# Designing a nanobody against the response regulator DivK

Target, the polar-differentiation response regulator DivK from Lignipirellula cremea: MPKILLIEDNESNRDLITRYLELFEYEVATATNGWEGLKRIQEEHAGIDLVLMDMNLPELDGWEVARRVKAEEATRGLPIIALTAHAMVGDRERALAAGCDDYATKPIDFPILFSKMESLQSKASI

Starting nanobody (VHH): QVQLQESGGGLVQAGGSLRLSCAASGTSSITLMDGWYRQAPGKQREWVAGIGLLGRTRYADFVKGRFTISRDNAKNTVFLQMNSLKPEDTAVYYCNRVVWRGGRIESPWGKGTQVTVSS

Predicted starting complex, target first:
């Protein structure tokens, strides 16, 4: 069963996304801020298949988490989908420049998000 | 709104094969995943296999290599080919469809089909 790390500080969003992921038979772990998320990736990356990460996180933001994860050889292969509040071209380019593998805008279009997750799973198995 | 009907269950000897079908009917919606589940008496329902929007398949560890999930979009039907059946595969098999309709997820279930594997 693929394991997803969801990094999202908003409790309602975290609960909704978790519930939908579990309908798709994903195992879900959560983190509520960038520091917790980074620590879990560093310690548990071998058991994590994909990261969903809000980019607007308090303290250590999602852009910096992505940069650090992708800078380390042990974790750089871990797929990251950025969750962003803006659908502007600059936000897509910023997510990709930080090393994210894809992005999704809020409010989340779940069919699109799930298709992007499905597409990235073959990369995670390598 | 979406209705699911399983068929193809029955009694089979160990080592045998069955092909389950799940025919879907009802209003149009975006199908996000089709899945097969099973429930043996006194056990919780457990996931067996799934096929996603892009056609990628996933299997529970206990059935990997013996079962194959597939989909025929023209017939709106999902299949489970079960080979090398074992007595522990005896269960009611359910199909489940996860759909996106009207901005929300709906996850209807079929009524189930019995599979009985004798030793």
């Amino acid at each position: 069963m693929p394991k997803i790390l969801l990094i999202e500080d908003n409790e309602s969003n975290r609960d909704l996304i978790t519930r939908y992921l579990e309908l798709f038979e994903y195992e879900v772990a959560t983190a509520t801020n960038g520091w917790e998320g980074l620590k879990r990736i560093q310690e548990e990356h071998a058991g994590i298949d994909l990261v969903l990460m809000d980019m607007n996180l308090p303290e250590l933001d999602g852009w910096e988490v992505a940069r650090r994860v992708k800078a380390e050889e042990a974790t750089r292969g871990l797929p990251i989908i950025a969750l962003t509040a803006h659908a502007m071209v600059g936000d897509r380019e910023r997510a990709l420049a930080a090393g994210c593998d894809d992005y999704a805008t809020k409010p989340i279009d779940f069919p699109i998000l799930f298709s992007k997750m499905e597409s990235l799973q073959s990369k995670a198995s390598i | 709104q979406v209705q699911l009907q399983e068929s193809g269950g029955g009694l089979v000897q160990a080592g045998g094969s069955l092909r389950l079908s799940c025919a879907a009917s009802g209003t149009s919606s975006i199908t996000l995943m089709d899945g097969w589940y099973r429930q043996a008496p006194g056990k919780q329902r457990e996931w067996v296999a799934g096929i996603g929007l892009l056609g990628r398949t996933r299997y529970a560890d206990f059935v990997k290599g013996r079962f194959t999930i597939s989909r025929d979009n023209a017939k709106n039907t999902v299949f489970l080919q079960m080979n090398s059946l074992k007595p522990e595969d005896t269960a009611v098999y359910y199909c489940n469809r996860v759909v996106w309709r009207g901005g929300r997820i709906e996850s209807p279930w079929g009524k189930g089909t019995q599979v009985t594997v004798s030793s």

The site on the target spans two helical stretches. One carries Tyr20, Leu23 and Phe24, and the other runs from Phe110 to Ser122. Loop residues Pro2, Glu25 and Tyr26 lie alongside. The starting nanobody meets this surface with all three CDR loops and with framework residues Tyr37 and Trp47. Numbering is sequential along each chain and does not follow an antibody scheme.

All structures and changes in binding described here are computed predictions, and none has been checked by measurement. Each design is compared with the baseline, the best design up to that point.

## 1. Leu32Gln

Replacing Leu32 in the binder's CDR1 with glutamine gives a design that ranks worse. The leucine rests against target Phe24 and Pro111, both nonpolar. With glutamine, the complex cannot be modelled reliably, so its contacts are unknown. A polar amide is probably a poor substitute for a hydrocarbon on this patch, and Leu32 stays.

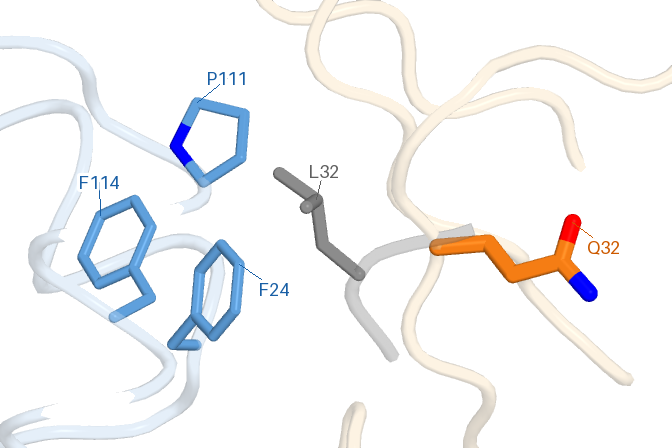
Leu32Gln, overlaid on the baseline's pose near Phe24, Pro111 and Phe114, with the old side chain in gray, the new one in orange and target residues in blue. Dashes in these pictures mark polar contacts in a single prediction; the text follows the consensus of the predictions, so the two can differ.

## 2. Gly52Leu

Leucine at CDR2 position 52 ranks better and becomes the baseline. Glycine has no side chain and only grazes target Glu118, whereas leucine lies against both Glu118 and Phe24, probably filling space that was empty. Elsewhere, binder Ile105 gains contact with target Phe114, and binder Leu54 loses contact with target Ser119.

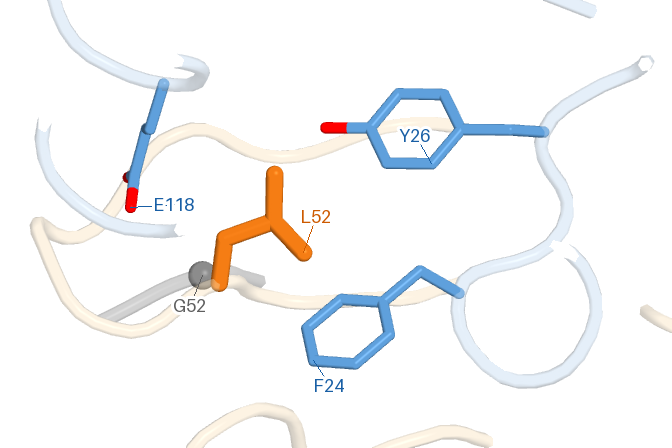
Gly52Leu beside target Phe24, Tyr26 and Glu118.

## 3. Met33Arg

This CDR1 replacement ranks higher and is carried forward. Methionine lies against target Phe24. Arginine keeps that contact and adds a hydrogen bond to the backbone of target Leu23. Its long stem can cover an aromatic ring while its tip donates to a carbonyl, which may explain the gain. The design advances even though binder Leu52 loses its contact with Phe24.

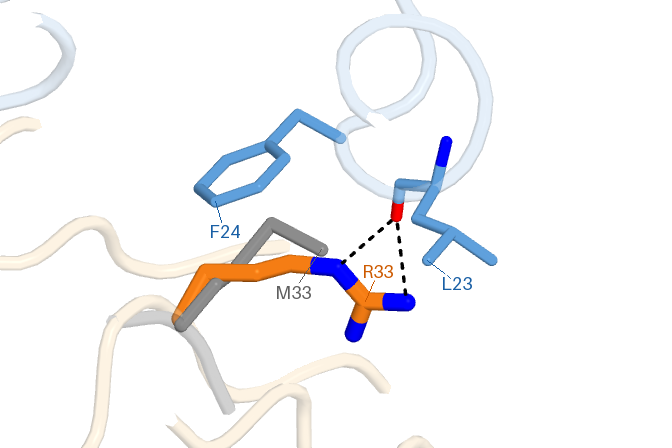
Met33Arg with target Leu23 and Phe24.

## 4. Arg58Val

With valine at CDR2 position 58, the design ranks lower. Arg58 touches target Pro2 and hydrogen bonds to the backbone of Phe24. The short, nonpolar valine does neither and meets target Met1 instead. Binder Trp47 also picks up Met1, and binder Leu52 regains Phe24, but these additions apparently do not make up for the arginine, which is retained.

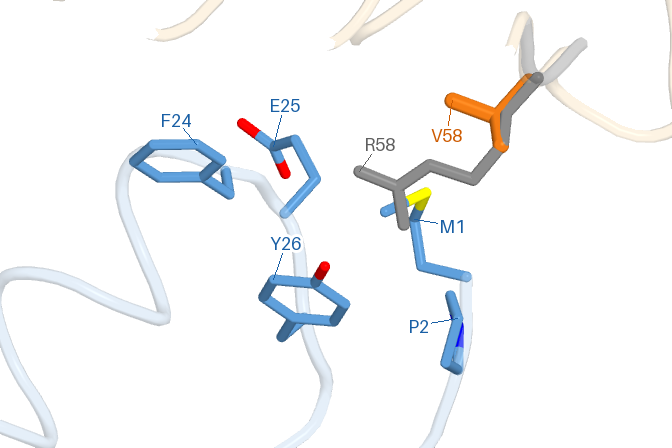
Arg58Val near target Met1, Pro2, Phe24, Glu25 and Tyr26.

## 5. Arg104Glu

Reversing the charge at CDR3 position 104 leaves the ranking about the same. Arginine and glutamate each make only glancing contact with target Tyr20, which suggests that this side chain contributes little to the interface. The baseline keeps Arg104.

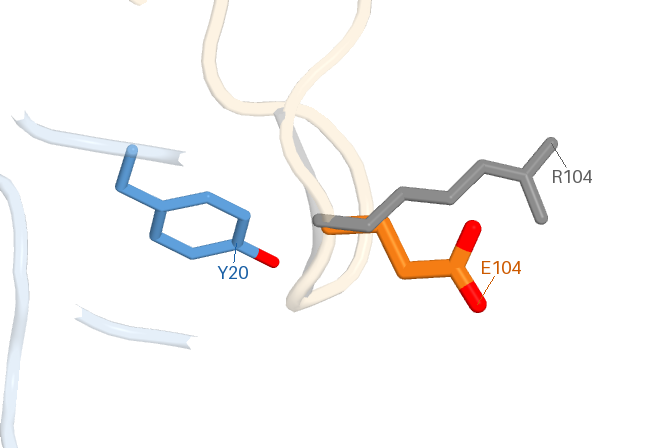
Arg104Glu next to target Tyr20.

## 6. Leu53Met

The design with methionine at CDR2 position 53 ranks better and takes over as the baseline. Leu53 contacts target Ser115 and hydrogen bonds to Glu118 through its own backbone. Methionine preserves both interactions and also reaches target Pro111, as binder Ile30 now does too. The longer, unbranched side chain may settle more easily along this helix.

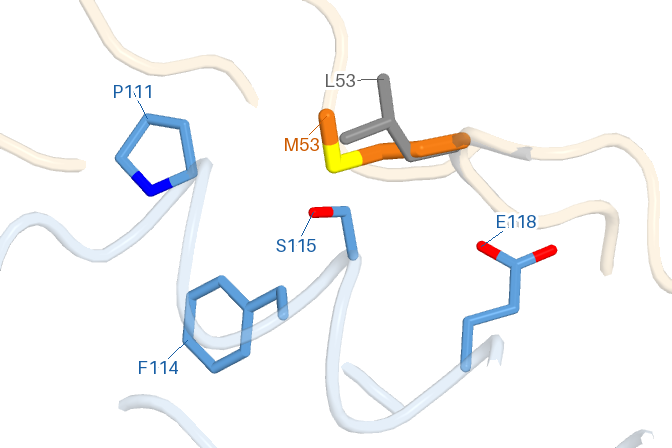
Leu53Met among target Pro111, Phe114, Ser115 and Glu118.

## 7. Leu52Ile

Isoleucine at position 52 ranks far worse, so the leucine remains. In the baseline, Leu52 sits against target Glu118, while the variant yields no dependable model of the complex. The two residues are isomers, which points to shape as the likely cause. Isoleucine branches at the beta carbon, right beside the backbone, and may crowd a spot that accommodates both glycine and leucine.

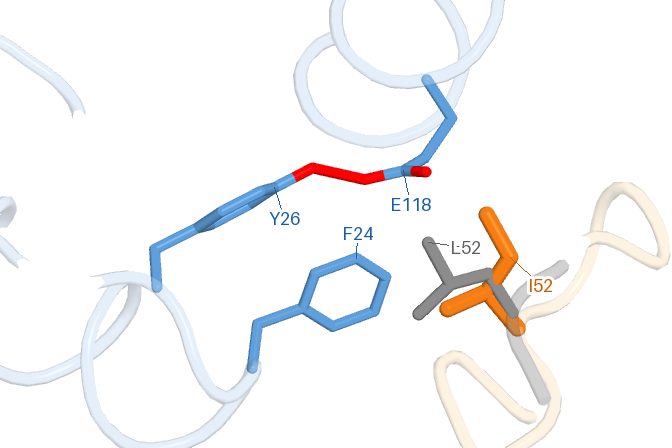
Leu52Ile near target Phe24, Tyr26 and Glu118.

## 8. Leu54Ile

At CDR2 position 54, exchanging leucine for isoleucine ranks far lower and is not kept. Leu54 lies across target Ser115, Glu118 and Ser119, and its backbone hydrogen bonds to Glu118. The variant's placement on the target is too uncertain to read contacts from. One possibility is that beta branching disturbs the turn that presents the CDR2 backbone to Glu118.

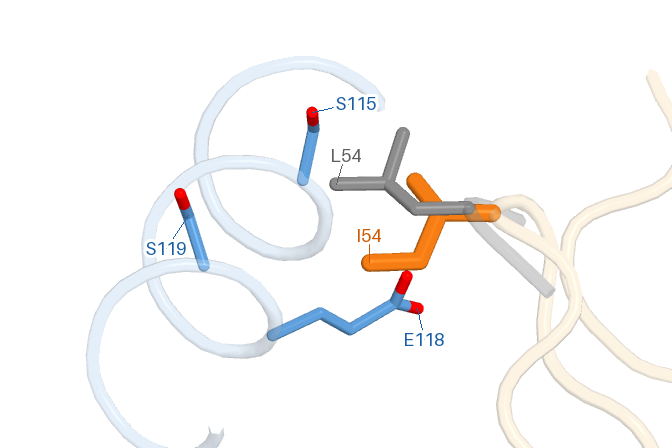
Leu54Ile with target Ser115, Glu118 and Ser119.

## 9. Arg56Leu

Leucine in place of CDR2 Arg56 ranks higher, making this design the baseline. The arginine touches target Glu118 and Gln121 and hydrogen bonds to Ser122 and Ser125. Leucine keeps only the contact with Glu118 and the backbone hydrogen bond to it. The contacts alone do not explain the gain. Bonds from a flexible, exposed arginine may be worth little, since water competes for the same partners.

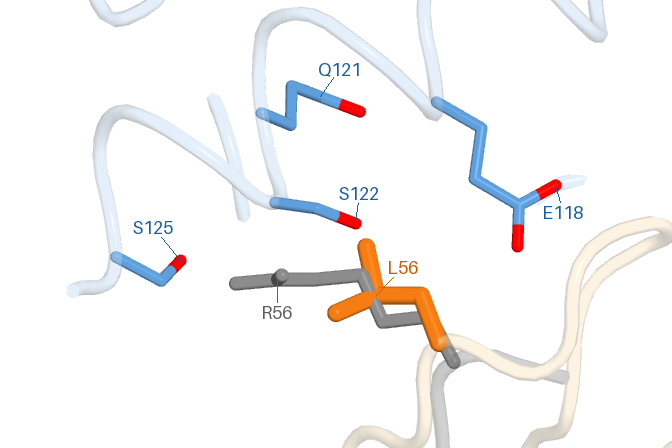
Arg56Leu alongside target Glu118, Gln121, Ser122 and Ser125.

## 10. Leu54Val

Valine at position 54 ranks far worse, and Leu54 is retained. Valine holds on to target Glu118, including the backbone hydrogen bond, but loses leucine's contact with Ser115. The effect spreads along the binder's loop: Gly55 and Leu56 lose their backbone hydrogen bonds to Glu118, and Leu56 no longer rests against it. This suggests that the side chain at 54 helps position its neighbours, a role that a shorter, beta-branched residue fills poorly.

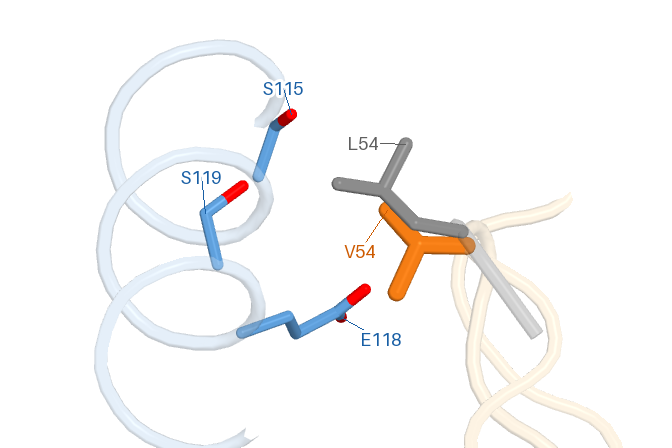
Leu54Val near target Ser115, Glu118 and Ser119.

## 11. Ile105Gln

The design carrying glutamine at CDR3 position 105 ranks far lower and is set aside. Ile105 nestles against the aromatic rings of target Tyr20 and Phe114. No trustworthy bound arrangement emerges for the variant. As at position 32, the likely problem is a polar amide placed on a surface that suits a nonpolar side chain.

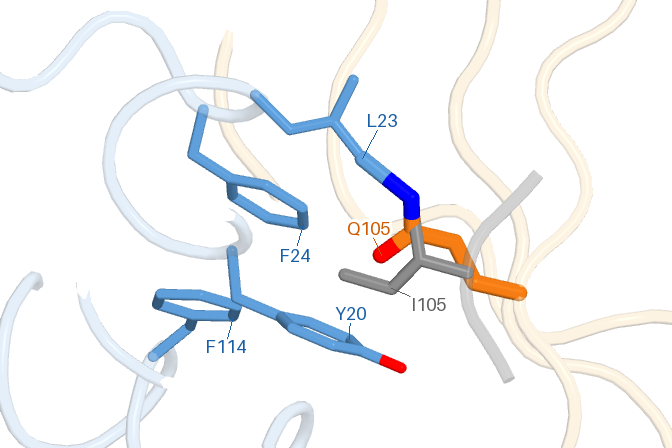
Ile105Gln among target Tyr20, Leu23, Phe24 and Phe114.

## 12. Ser107Asn

Asparagine at CDR3 position 107 ranks about level with the baseline, which keeps its serine. Ser107 only brushes target Leu23, and the larger asparagine makes fuller contact with it. That brings no clear benefit, perhaps because a polar group gains little from touching a leucine.

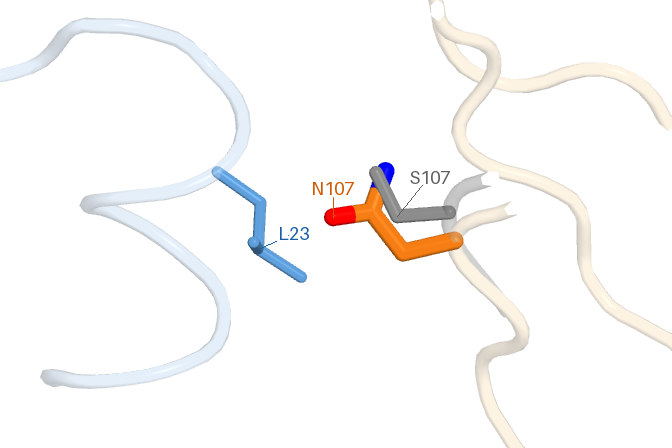
Ser107Asn beside target Leu23.

## 13. Ser107Gly

Removing the side chain at position 107 makes the design rank worse, so serine stays. Its light touch on target Leu23 disappears, and glycine has no consistent contact with the target. Since serine and asparagine rank alike, having a side chain here may matter more than the extent of its contact. Glycine could also make the end of CDR3 more flexible.

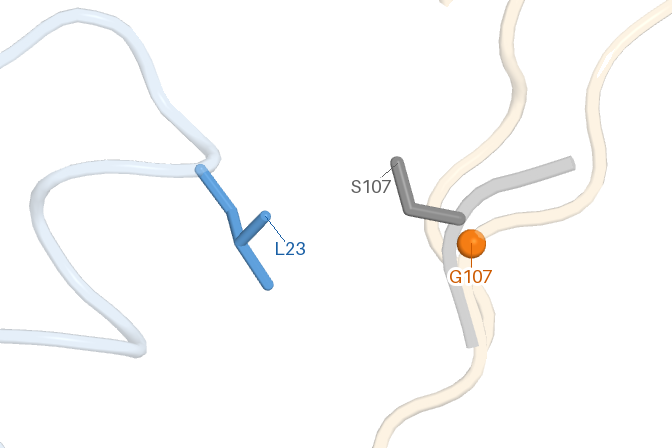
Ser107Gly beside target Leu23.

## 14. Leu54Ile

On the baseline that now includes Leu56, isoleucine at position 54 ranks lower and is not adopted. The drop is smaller than in design 8, and this time the contacts can be read. Isoleucine keeps the contact and backbone hydrogen bond with target Glu118 but, like valine, loses Ser115. Leucine branches one carbon farther from the backbone, which seems to let it span both target residues.

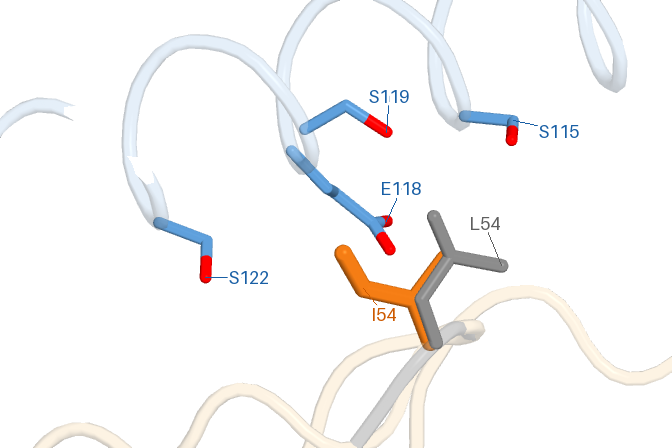
Leu54Ile with target Ser115, Glu118, Ser119 and Ser122.

## 15. Arg33Asp

Aspartate at position 33 ranks far worse, leaving Arg33 in place. The arginine covers target Phe24 and hydrogen bonds to the backbone of Leu23, while the variant has no reliably predicted position on the target. Methionine and arginine both offer a long chain to the ring. Aspartate is probably too short to do so, and its carboxylate cannot donate a hydrogen bond to a backbone carbonyl.

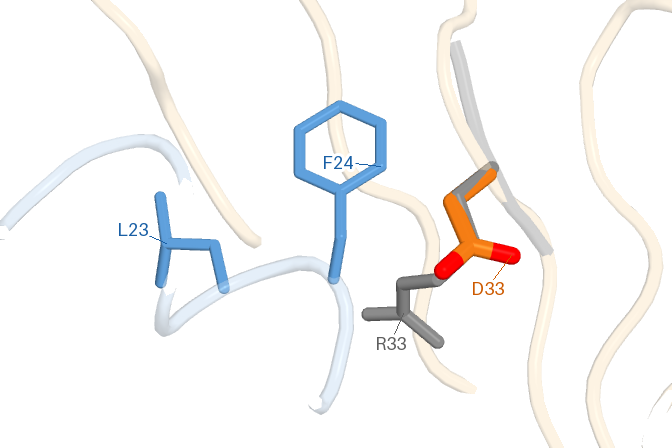
Arg33Asp, overlaid on the baseline's pose near target Leu23 and Phe24.

## 16. Arg58Pro

With proline at position 58, the design ranks lower and the baseline is unchanged. At this stage Arg58 contacts only target Pro2, and proline trades that for Met1. Binder Trp47, Leu52 and Leu56 gain contacts with target Met1, Phe24 and Gln121 respectively, while binder Met53 loses Ser115. Valine caused a similar shift toward Met1, so the reach of arginine may help seat the nanobody. Proline may also strain the local backbone.

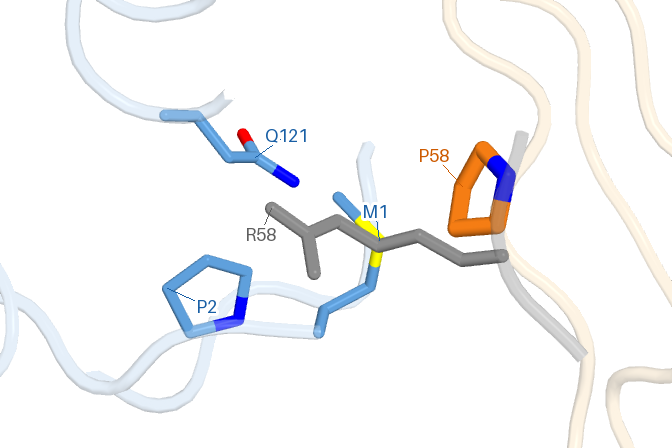
Arg58Pro near target Met1, Pro2 and Gln121.

## The final design

The best design overall is design 9, which carries Met33Arg + Gly52Leu + Leu53Met + Arg56Leu. It ranks far better than the starting nanobody, and its interface is predicted with confidence.

Final sequence: QVQLQESGGGLVQAGGSLRLSCAASGTSSITLRDGWYRQAPGKQREWVAGILMLGLTRYADFVKGRFTISRDNAKNTVFLQMNSLKPEDTAVYYCNRVVWRGGRIESPWGKGTQVTVSS

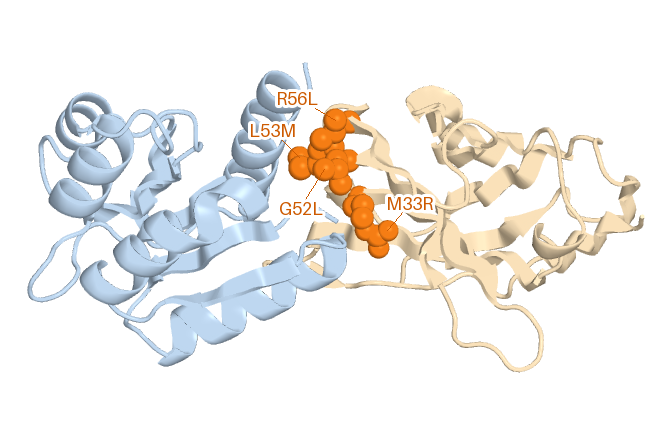
The whole final complex, with the target in pale blue, the binder in pale orange and the side chains that differ from the start as orange spheres.

## What this target wants from a binder

The predictions favor nonpolar side chains over the target's patch of Tyr20, Phe24, Phe110, Pro111 and Phe114. Binder Leu32 and Ile105 cover much of it, and glutamine ranks lower at either position. Binder Val98 and Trp100 also meet this patch, and framework Tyr37 and Trp47 engage target Glu25, though none of these four is tested by replacement.

Target Glu118 is the main polar anchor, hydrogen bonded by the binder's backbone from position 53 to 56. Around it, the models prefer leucine at 52, 54 and 56 and methionine at 53. Shape appears to matter as much as hydrophobicity, since every beta-branched replacement tried at 52 or 54 ranks lower.

Arginine is the favored residue at binder position 33, where it covers target Phe24 and bonds to the backbone of Leu23, and at 58, where it reaches target Pro2. The predictions argue against aspartate at 33, valine or proline at 58, and glycine at 107. Position 104 tolerates either charge, and 107 accepts serine or asparagine. Extra contacts alone are a poor guide to predicted binding: Asn107 adds contact without benefit, while Leu56 ranks higher with fewer contacts than the arginine it replaces.